# Substitutions in a minibinder against a BrnT family toxin

The target was a bacterial BrnT family toxin.

Target sequence: MLRFSWDAAKAHSNLKKHGVSFEEARSVFYDEFAIQFEDDSHSGEQRFLLLGMSRAGRVLVVVHCERGPDGEELRIISARRATGRERQHYQGEPL

Starting binder sequence: SDDRTKERIRFLKGDRVLMTYDLDLRRGTMRPEAAPSLNEAQQRYYTPMFLDLLAAYRAMINGLPPDQ

Co-folded model of the target and the binder:
Amino acid sequence: MLRFSWDAAKAHSNLKKHGVSFEEARSVFYDEFAIQFEDDSHSGEQRFLLLGMSRAGRVLVVVHCERGPDGEELRIISARRATGRERQHYQGEPL
Amino acid sequence: SDDRTKERIRFLKGDRVLMTYDLDLRRGTMRPEAAPSLNEAQQRYYTPMFLDLLAAYRAMINGLPPDQ
């Protein structure tokens, strides 16, 4: 079972700016076909971008990090709808 | 504590690592490391996707709106 967290003020501002709730963004983590981008550049916090389908049927871009001793907590930082070009990447046939 | 001139980015689909990119922003270089599962045609296919996602990631991390 995945555990999720976020800052409530950030979730509110993200919804106002982008029209995407963090509850909807959370659903993208259950898309087994999501594309993940992992930034392993820093010796502290790993950050990730996730491109995938939400339960509302939209392709989203979600930025998150991991917390907890074994990365068991997923912290959502930002989320928005994918652009048309980004959706094409998600919808493209795997080679 | 923060060396933003060098980045190591992994690109995955599902549980597969497709590419690992070592970026050196001071030199402006990007060196892909071949994943065992990708041939050269697949690498050419996925590189534009990686660059678009890298740009999106940086815009969102820095608080900049995405270019639409």

Every structure and binding outcome here was predicted by computation rather than measured.

## Mutant 1

The Tyr45Trp and Ala56Glu variant showed reduced predicted binding, so the starting design remained the parent sequence. On the binder's helix, Tyr45 had hydrogen-bonded to the backbone of target Glu93 and rested against Leu95, while Ala56 had grazed target Leu49, Arg80 and Glu86. Either larger side chain might have crowded the interface, but the mutant could not be placed reliably, leaving the cause uncertain.

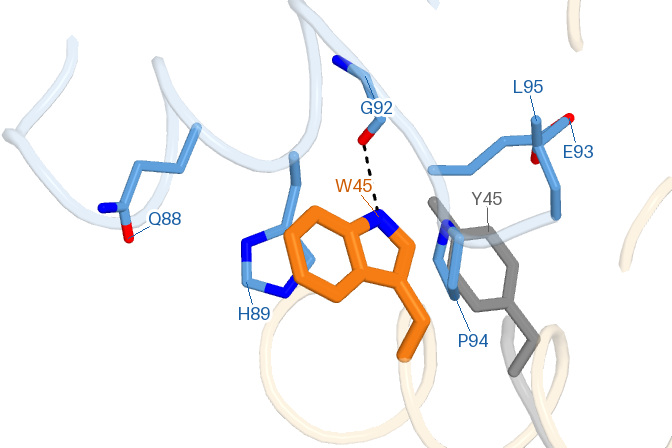
Tyr45Trp near target Glu93 and Leu95, with the old side chain gray, the new one orange and target residues blue. Each close-up shows one of several predicted models, with close polar atoms joined by dashes; the text counts only contacts that most of the models share.

## Mutant 2

Swapping in Arg4Gln, Asp52Asn and Tyr57Trp was predicted to weaken binding, and the parent sequence stayed. Loop residue Arg4 had only brushed the target. On the helix, Asp52 had formed a salt bridge with target Arg85, and Tyr57 had lain against target Phe37, Arg47 and Leu49 while hydrogen-bonding to Asp39. Losing the charge or the hydroxyl could have mattered, but no dependable model of the complex emerged.

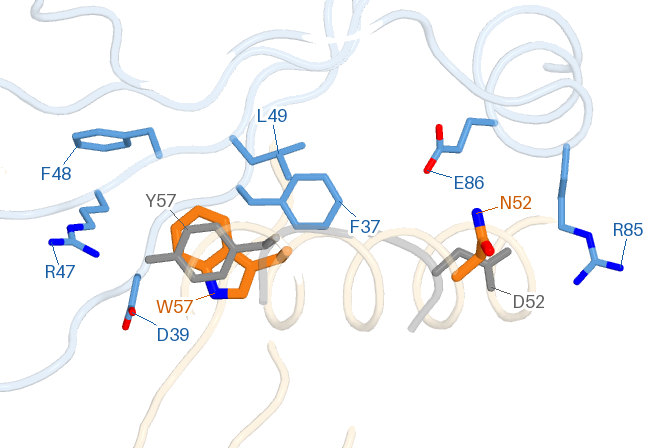
Tyr57Trp and Asp52Asn with target Phe37, Asp39, Arg47 and Arg85.

## Mutant 3

Gln68Ile was predicted to be affinity-neutral and was not kept. The binder's last residue went from no lasting contact to glancing touches with target Asp7, Arg67 and Arg75. These charged neighbors probably offered a hydrophobic side chain little.

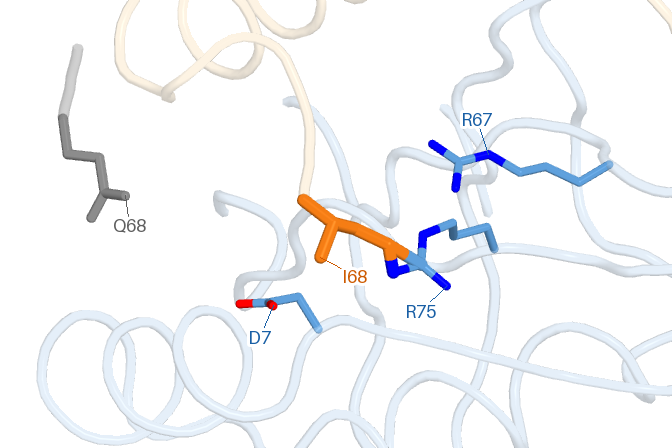
Gln68Ile near target Asp7, Arg67 and Arg75, with the old binder overlaid on the new pose.

## Mutant 4

Checked in silico, Phe50Tyr looked like a wash and was set aside. Either ring at this helix position leaned on target Phe37, so the hydroxyl apparently added nothing. The binder's strand lost backbone hydrogen bonds to target Glu38 and Asp40, without evident cost.

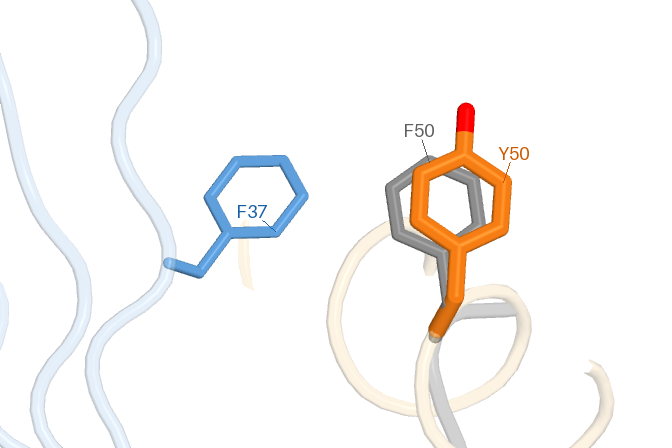
Phe50Tyr beside target Phe37.

## Mutant 5

Taken together, Arg10His and Asp52Thr were expected to tighten binding, and this mutant became the parent sequence. On the strand, His10 kept the backbone pairing with target Glu38 but traded arginine's salt bridge there for packing and a hydrogen bond with Asp40. On the helix, Thr52 gave up the salt bridge to target Arg85, kept a hydrogen bond to His89 and met Glu86. An unfavorable approach between binder Glu7 and target Asp39 also disappeared. Neither substitution could be credited alone.

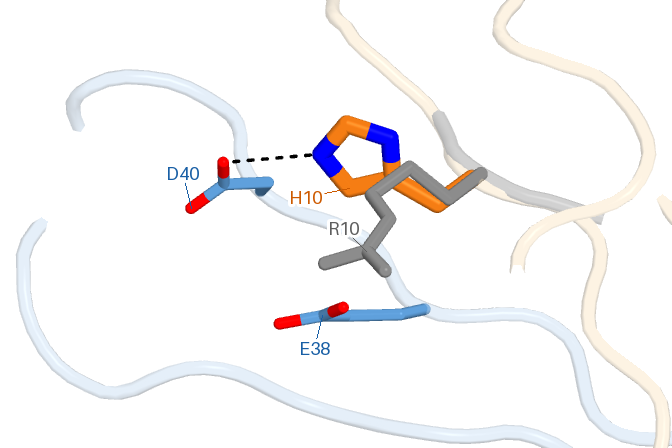
Arg10His with target Glu38 and Asp40.

## Mutant 6

The Ile9Tyr variant showed improved predicted binding and became the parent sequence. Isoleucine at this strand position had contacted target Phe37, whereas tyrosine reached both Phe37 and Asp39. Its broad ring and polar tip plausibly suited this partly aromatic, partly charged surface. Binder Tyr45 also gained a hydrogen bond to the backbone of target Glu93.

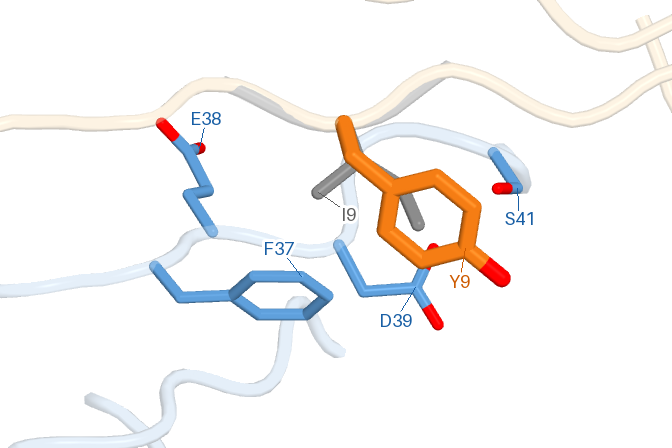
Ile9Tyr with target Phe37, Glu38, Asp39 and Ser41.

## Mutant 7

Introducing Glu7Lys and Ile61Val left a weaker predicted binder, and neither was kept. Strand residue Glu7 had rested against target Ser41, which lysine scarcely reached. Helix position 61 only skimmed target Arg47 and Val63 before and after. These small contact changes did not clearly explain the decline.

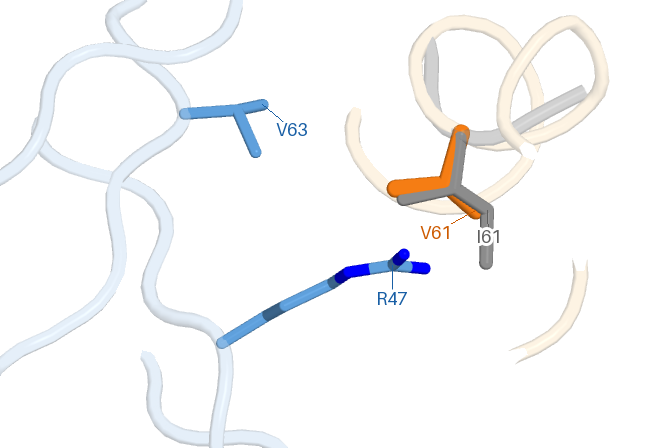
Ile61Val near target Arg47 and Val63.

## Mutant 8

Tyr9Glu with Tyr57Met was predicted to be strongly affinity-reducing, and the parent sequence stood. Glu9 lost the ring's contacts with target Phe37 and Asp39 and brought a negative charge toward an acidic stretch. Met57 still occupied tyrosine's site but lacked its hydrogen bond to target Asp39. The binder also shifted on the target, suggesting that one or both tyrosines had helped seat it.

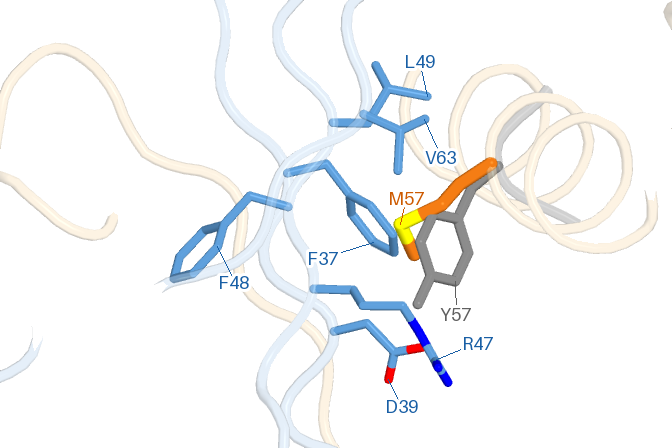
Tyr57Met among target Phe37, Asp39, Arg47, Phe48 and Leu49.

## Mutant 9

In silico, the helix substitutions Met49Asn and Thr52Tyr looked like a large downgrade and were dropped. Asn49 stayed against target His89 and added a hydrogen bond to it, while Tyr52 bonded to target Thr83 instead of His89. Nearby, binder Leu53 lost contact with target Leu49 and Leu51. The new polar bonds may have been poor compensation for that hydrophobic packing.

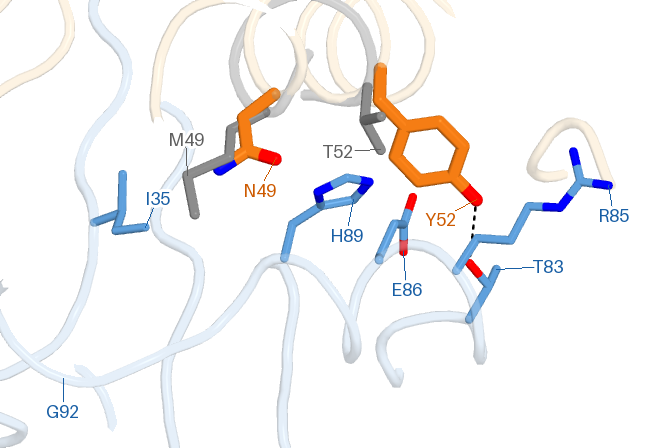
Thr52Tyr and Met49Asn with target Thr83, Arg85, Glu86 and His89.

## Mutant 10

As a pair, Leu54Trp and Met60Leu were expected to loosen binding, so the parent sequence stayed. On the helix, tryptophan hardly touched target Phe37, where Leu54 had fitted closely. Leu60 retained target Val61, Val63 and Arg80 but lost Ser78 and Ala79. Methionine's longer, flexible chain may have filled that site better, though either substitution could have caused the decline.

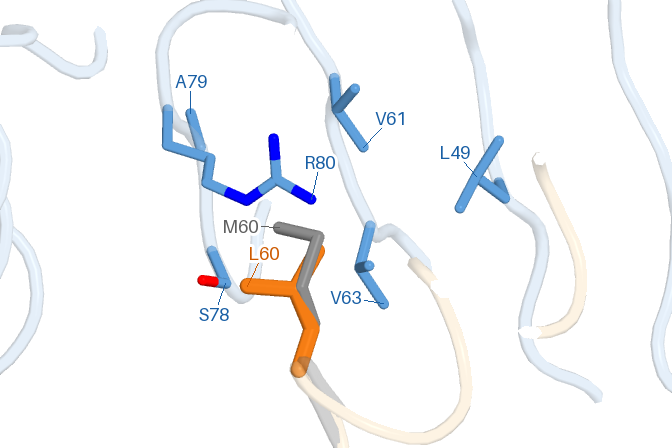
Met60Leu among target Val61, Val63, Ser78, Ala79 and Arg80.

## Mutant 11

The Asp2Val, Leu12Ile and Asp67Leu variant showed reduced computed binding and was discarded. Ile12 kept the strand's backbone bond to target Gln36 but lost Phe37, perhaps because isoleucine branches closer to the backbone. The two loop substitutions removed faint contacts with target His42 and Thr83 and probably left hydrophobic side chains exposed.

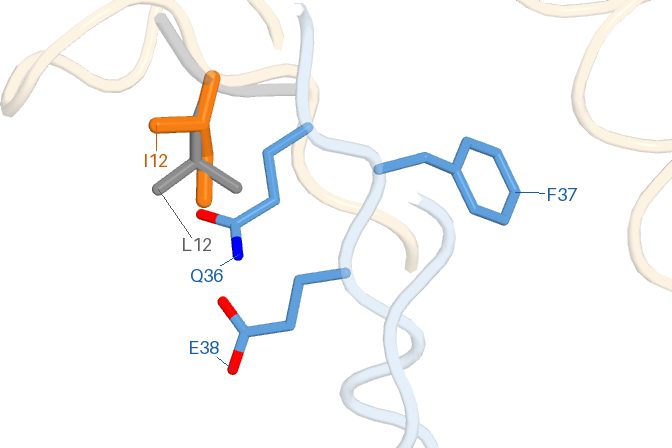
Leu12Ile with target Gln36, Phe37 and Glu38.

## Mutant 12

Swapping in His10Leu was predicted to leave a far weaker binder, so histidine stayed. Leucine preserved the backbone bond and packing with target Glu38 but lost both the packing and the hydrogen bond with Asp40. This single substitution suggested that the acidic patch favored a polar partner at binder position 10. A new salt bridge from binder Arg8 to target Asp40 did not make up the loss.

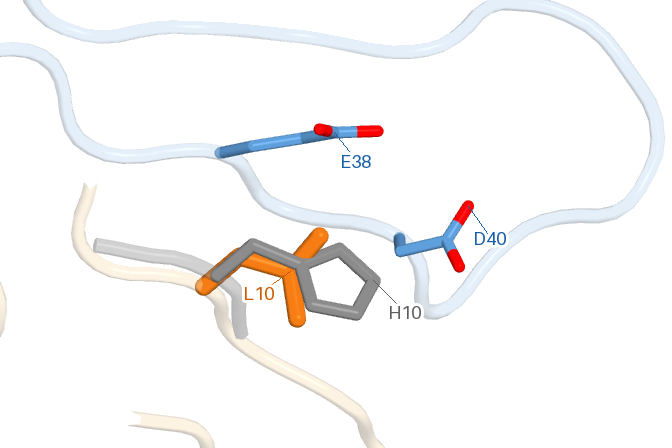
His10Leu with target Glu38 and Asp40.

## Mutant 13

Phe11Ile with Leu54Phe was computed to be affinity-enhancing and became the parent sequence. Strand position 11 switched its contact from target Ile35 to Phe37, while helix position 54 met Phe37 with either side chain. Hydrophobic packing around that ring may have improved, although binder Leu12 lost touch with it and the two substitutions were not tested separately.

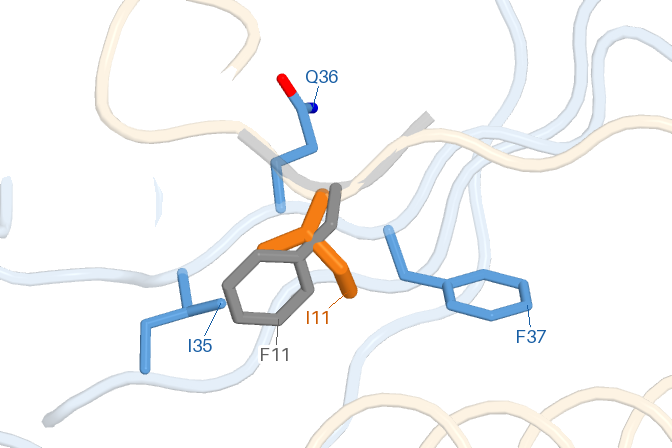
Phe11Ile with target Ile35, Gln36 and Phe37.

## Mutant 14

Checked in silico, Arg4Pro, Phe54Leu and Asp67Pro looked like an upgrade, and all were carried forward. The restored Leu54 still met target Phe37. In the loops, Pro4 now grazed target His42, and Pro67 grazed target Arg80, Thr83 and Glu86. Binder Ser1 and Asp2 gained hydrogen bonds to target His42 and Ser43, respectively. Proline restricts backbone motion and may have steadied the binder's ends, though no substitution was isolated.

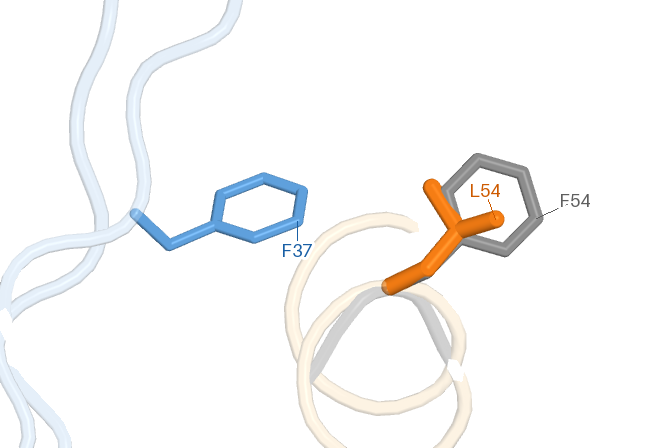
Phe54Leu beside target Phe37.

## Mutant 15

The Glu7Gln, Tyr45Phe and Arg58Leu mutant was expected to bind about as tightly as the parent sequence, which stayed. Gln7 maintained contact with target Ser41, and helix position 58 had no lasting partner either way. Phe45 exchanged a hydrogen bond and packing with target Gln91 for contact with Gly92, Glu93 and Pro94, possibly an even trade.

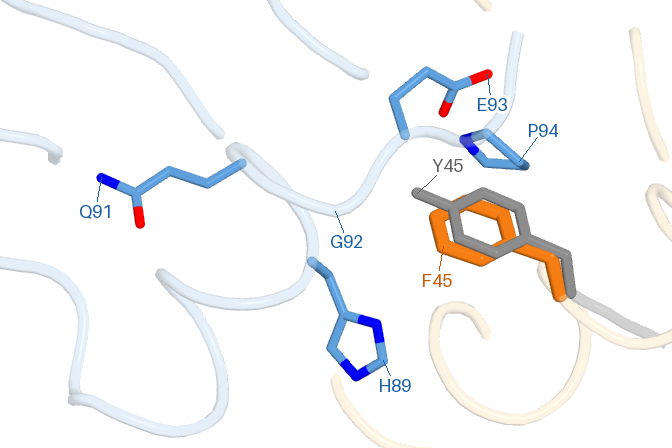
Tyr45Phe with target Gln91, Gly92, Glu93 and Pro94.

## Mutant 16

The Arg8His, Lys13Arg and Ala56Arg variant showed greatly reduced predicted binding and was dropped. On the strand, His8 kept the backbone bonds to target Asp40 and Ser41, while Arg13 added a hydrogen bond to the backbone of target Phe33 and a salt bridge with Glu93. Arg56 paired with target Glu86 but approached the like-charged Arg80, and binder Thr52 and Leu53 lost packing. Repulsion and crowding around the helix may have outweighed the new bonds.

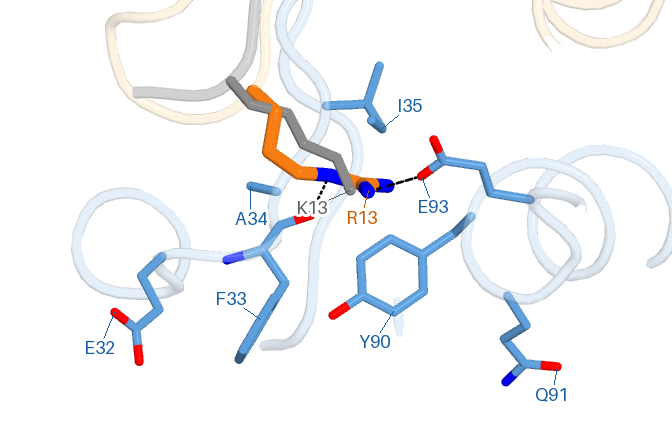
Lys13Arg with target Phe33, Ile35 and Glu93.

## Mutant 17

Introducing Tyr46Arg gave a weaker predicted binder, so tyrosine remained. Its ring had extended from the helix to target Leu95, whereas arginine found no stable partner. A charged side chain was probably a poor match for leucine's nonpolar surface.

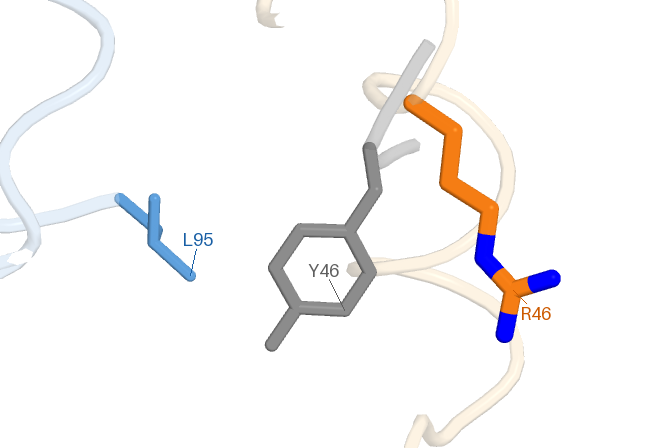
Tyr46Arg near target Leu95.

## Mutant 18

Tyr45Phe with Thr52Asp was modeled as affinity-neutral and was not adopted. Phe45 lost target Gln91 without finding a replacement. Asp52 restored the salt bridge to target Arg85 and kept the hydrogen bond to His89, but lost Glu86. The even result hinted that Arg10His had mattered more than Asp52Thr in mutant 5.

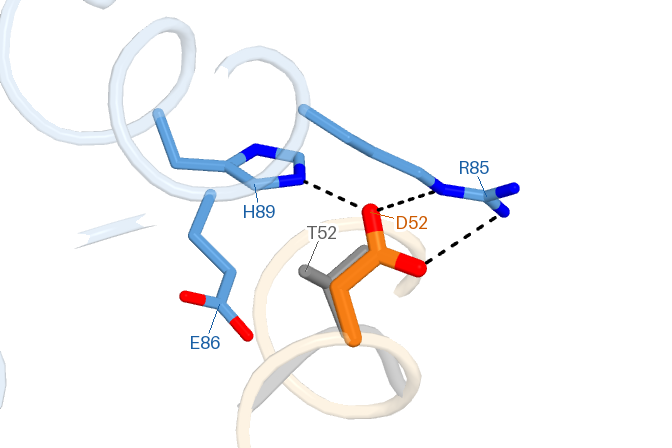
Thr52Asp with target Arg85, Glu86 and His89.

## Mutant 19

In silico, Asp2Ser with Thr52Glu looked like a wash, and the parent sequence stood. Ser2 lost the loop's hydrogen bond to target Ser43. Glu52 stayed against target Arg85, Glu86 and His89, exchanging the His89 hydrogen bond for an Arg85 salt bridge. The gains and losses may have balanced.

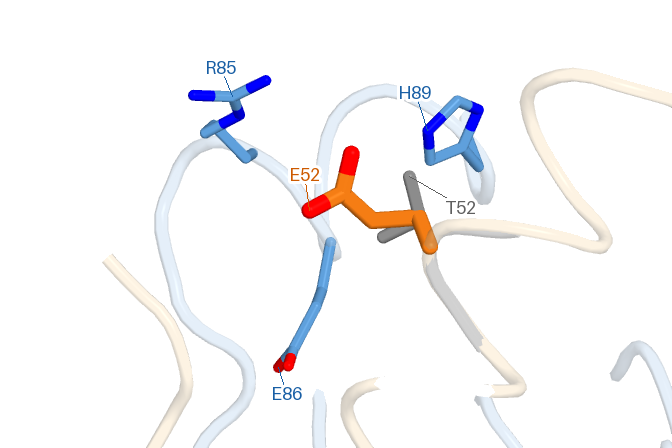
Thr52Glu with target Arg85, Glu86 and His89.

## What the predictions favored

The best design was mutant 14, predicted to bind far better than the start, with a confidently modeled interface. It carried Arg4Pro, Ile9Tyr, Arg10His, Phe11Ile, Asp52Thr and Asp67Pro.

Final binder sequence: SDDPTKERYHILKGDRVLMTYDLDLRRGTMRPEAAPSLNEAQQRYYTPMFLTLLAAYRAMINGLPPPQ

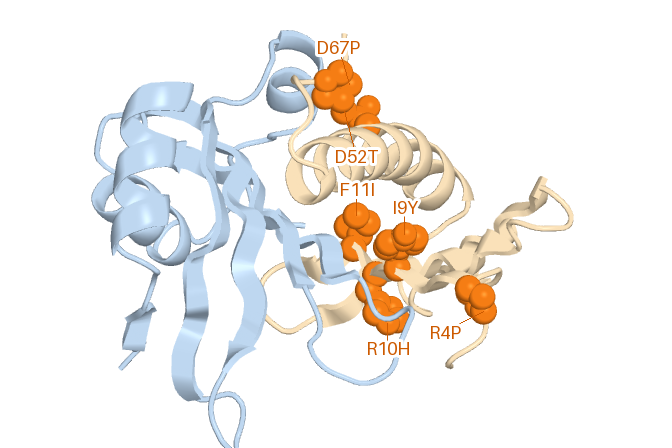
The final complex, with the target pale blue, the binder pale orange and side chains that differ from the start as orange spheres.

The predictions favored a binder strand whose positions 8, 10 and 12 paired with the target backbone between Gln36 and Ser41. The clearest side-chain preferences were an aromatic Tyr9 over target Phe37 and Asp39, a hydrogen-bonding His10 at target Asp40, and the Tyr46 ring against target Leu95.

Hydrophobic binder residues Ile11, Phe50, Leu53 and Leu54 surrounded target Phe37. Evidence from combined substitutions also supported Met49 at target His89, Tyr57 bonded to target Asp39, a flexible Met60 reaching target Ser78 and Ala79, a small Ala56, and prolines near the binder's ends. Binder position 52 accepted threonine, aspartate or glutamate, and positions 45 and 50 took phenylalanine or tyrosine.

The predictions disfavored leucine at binder position 10 and arginine at 46. Less directly, they argued against an acid at 9, tryptophan at 45, 54 or 57, a bulky ring at 52, a long charged residue at 56, and new polar bonds gained at the expense of hydrophobic packing.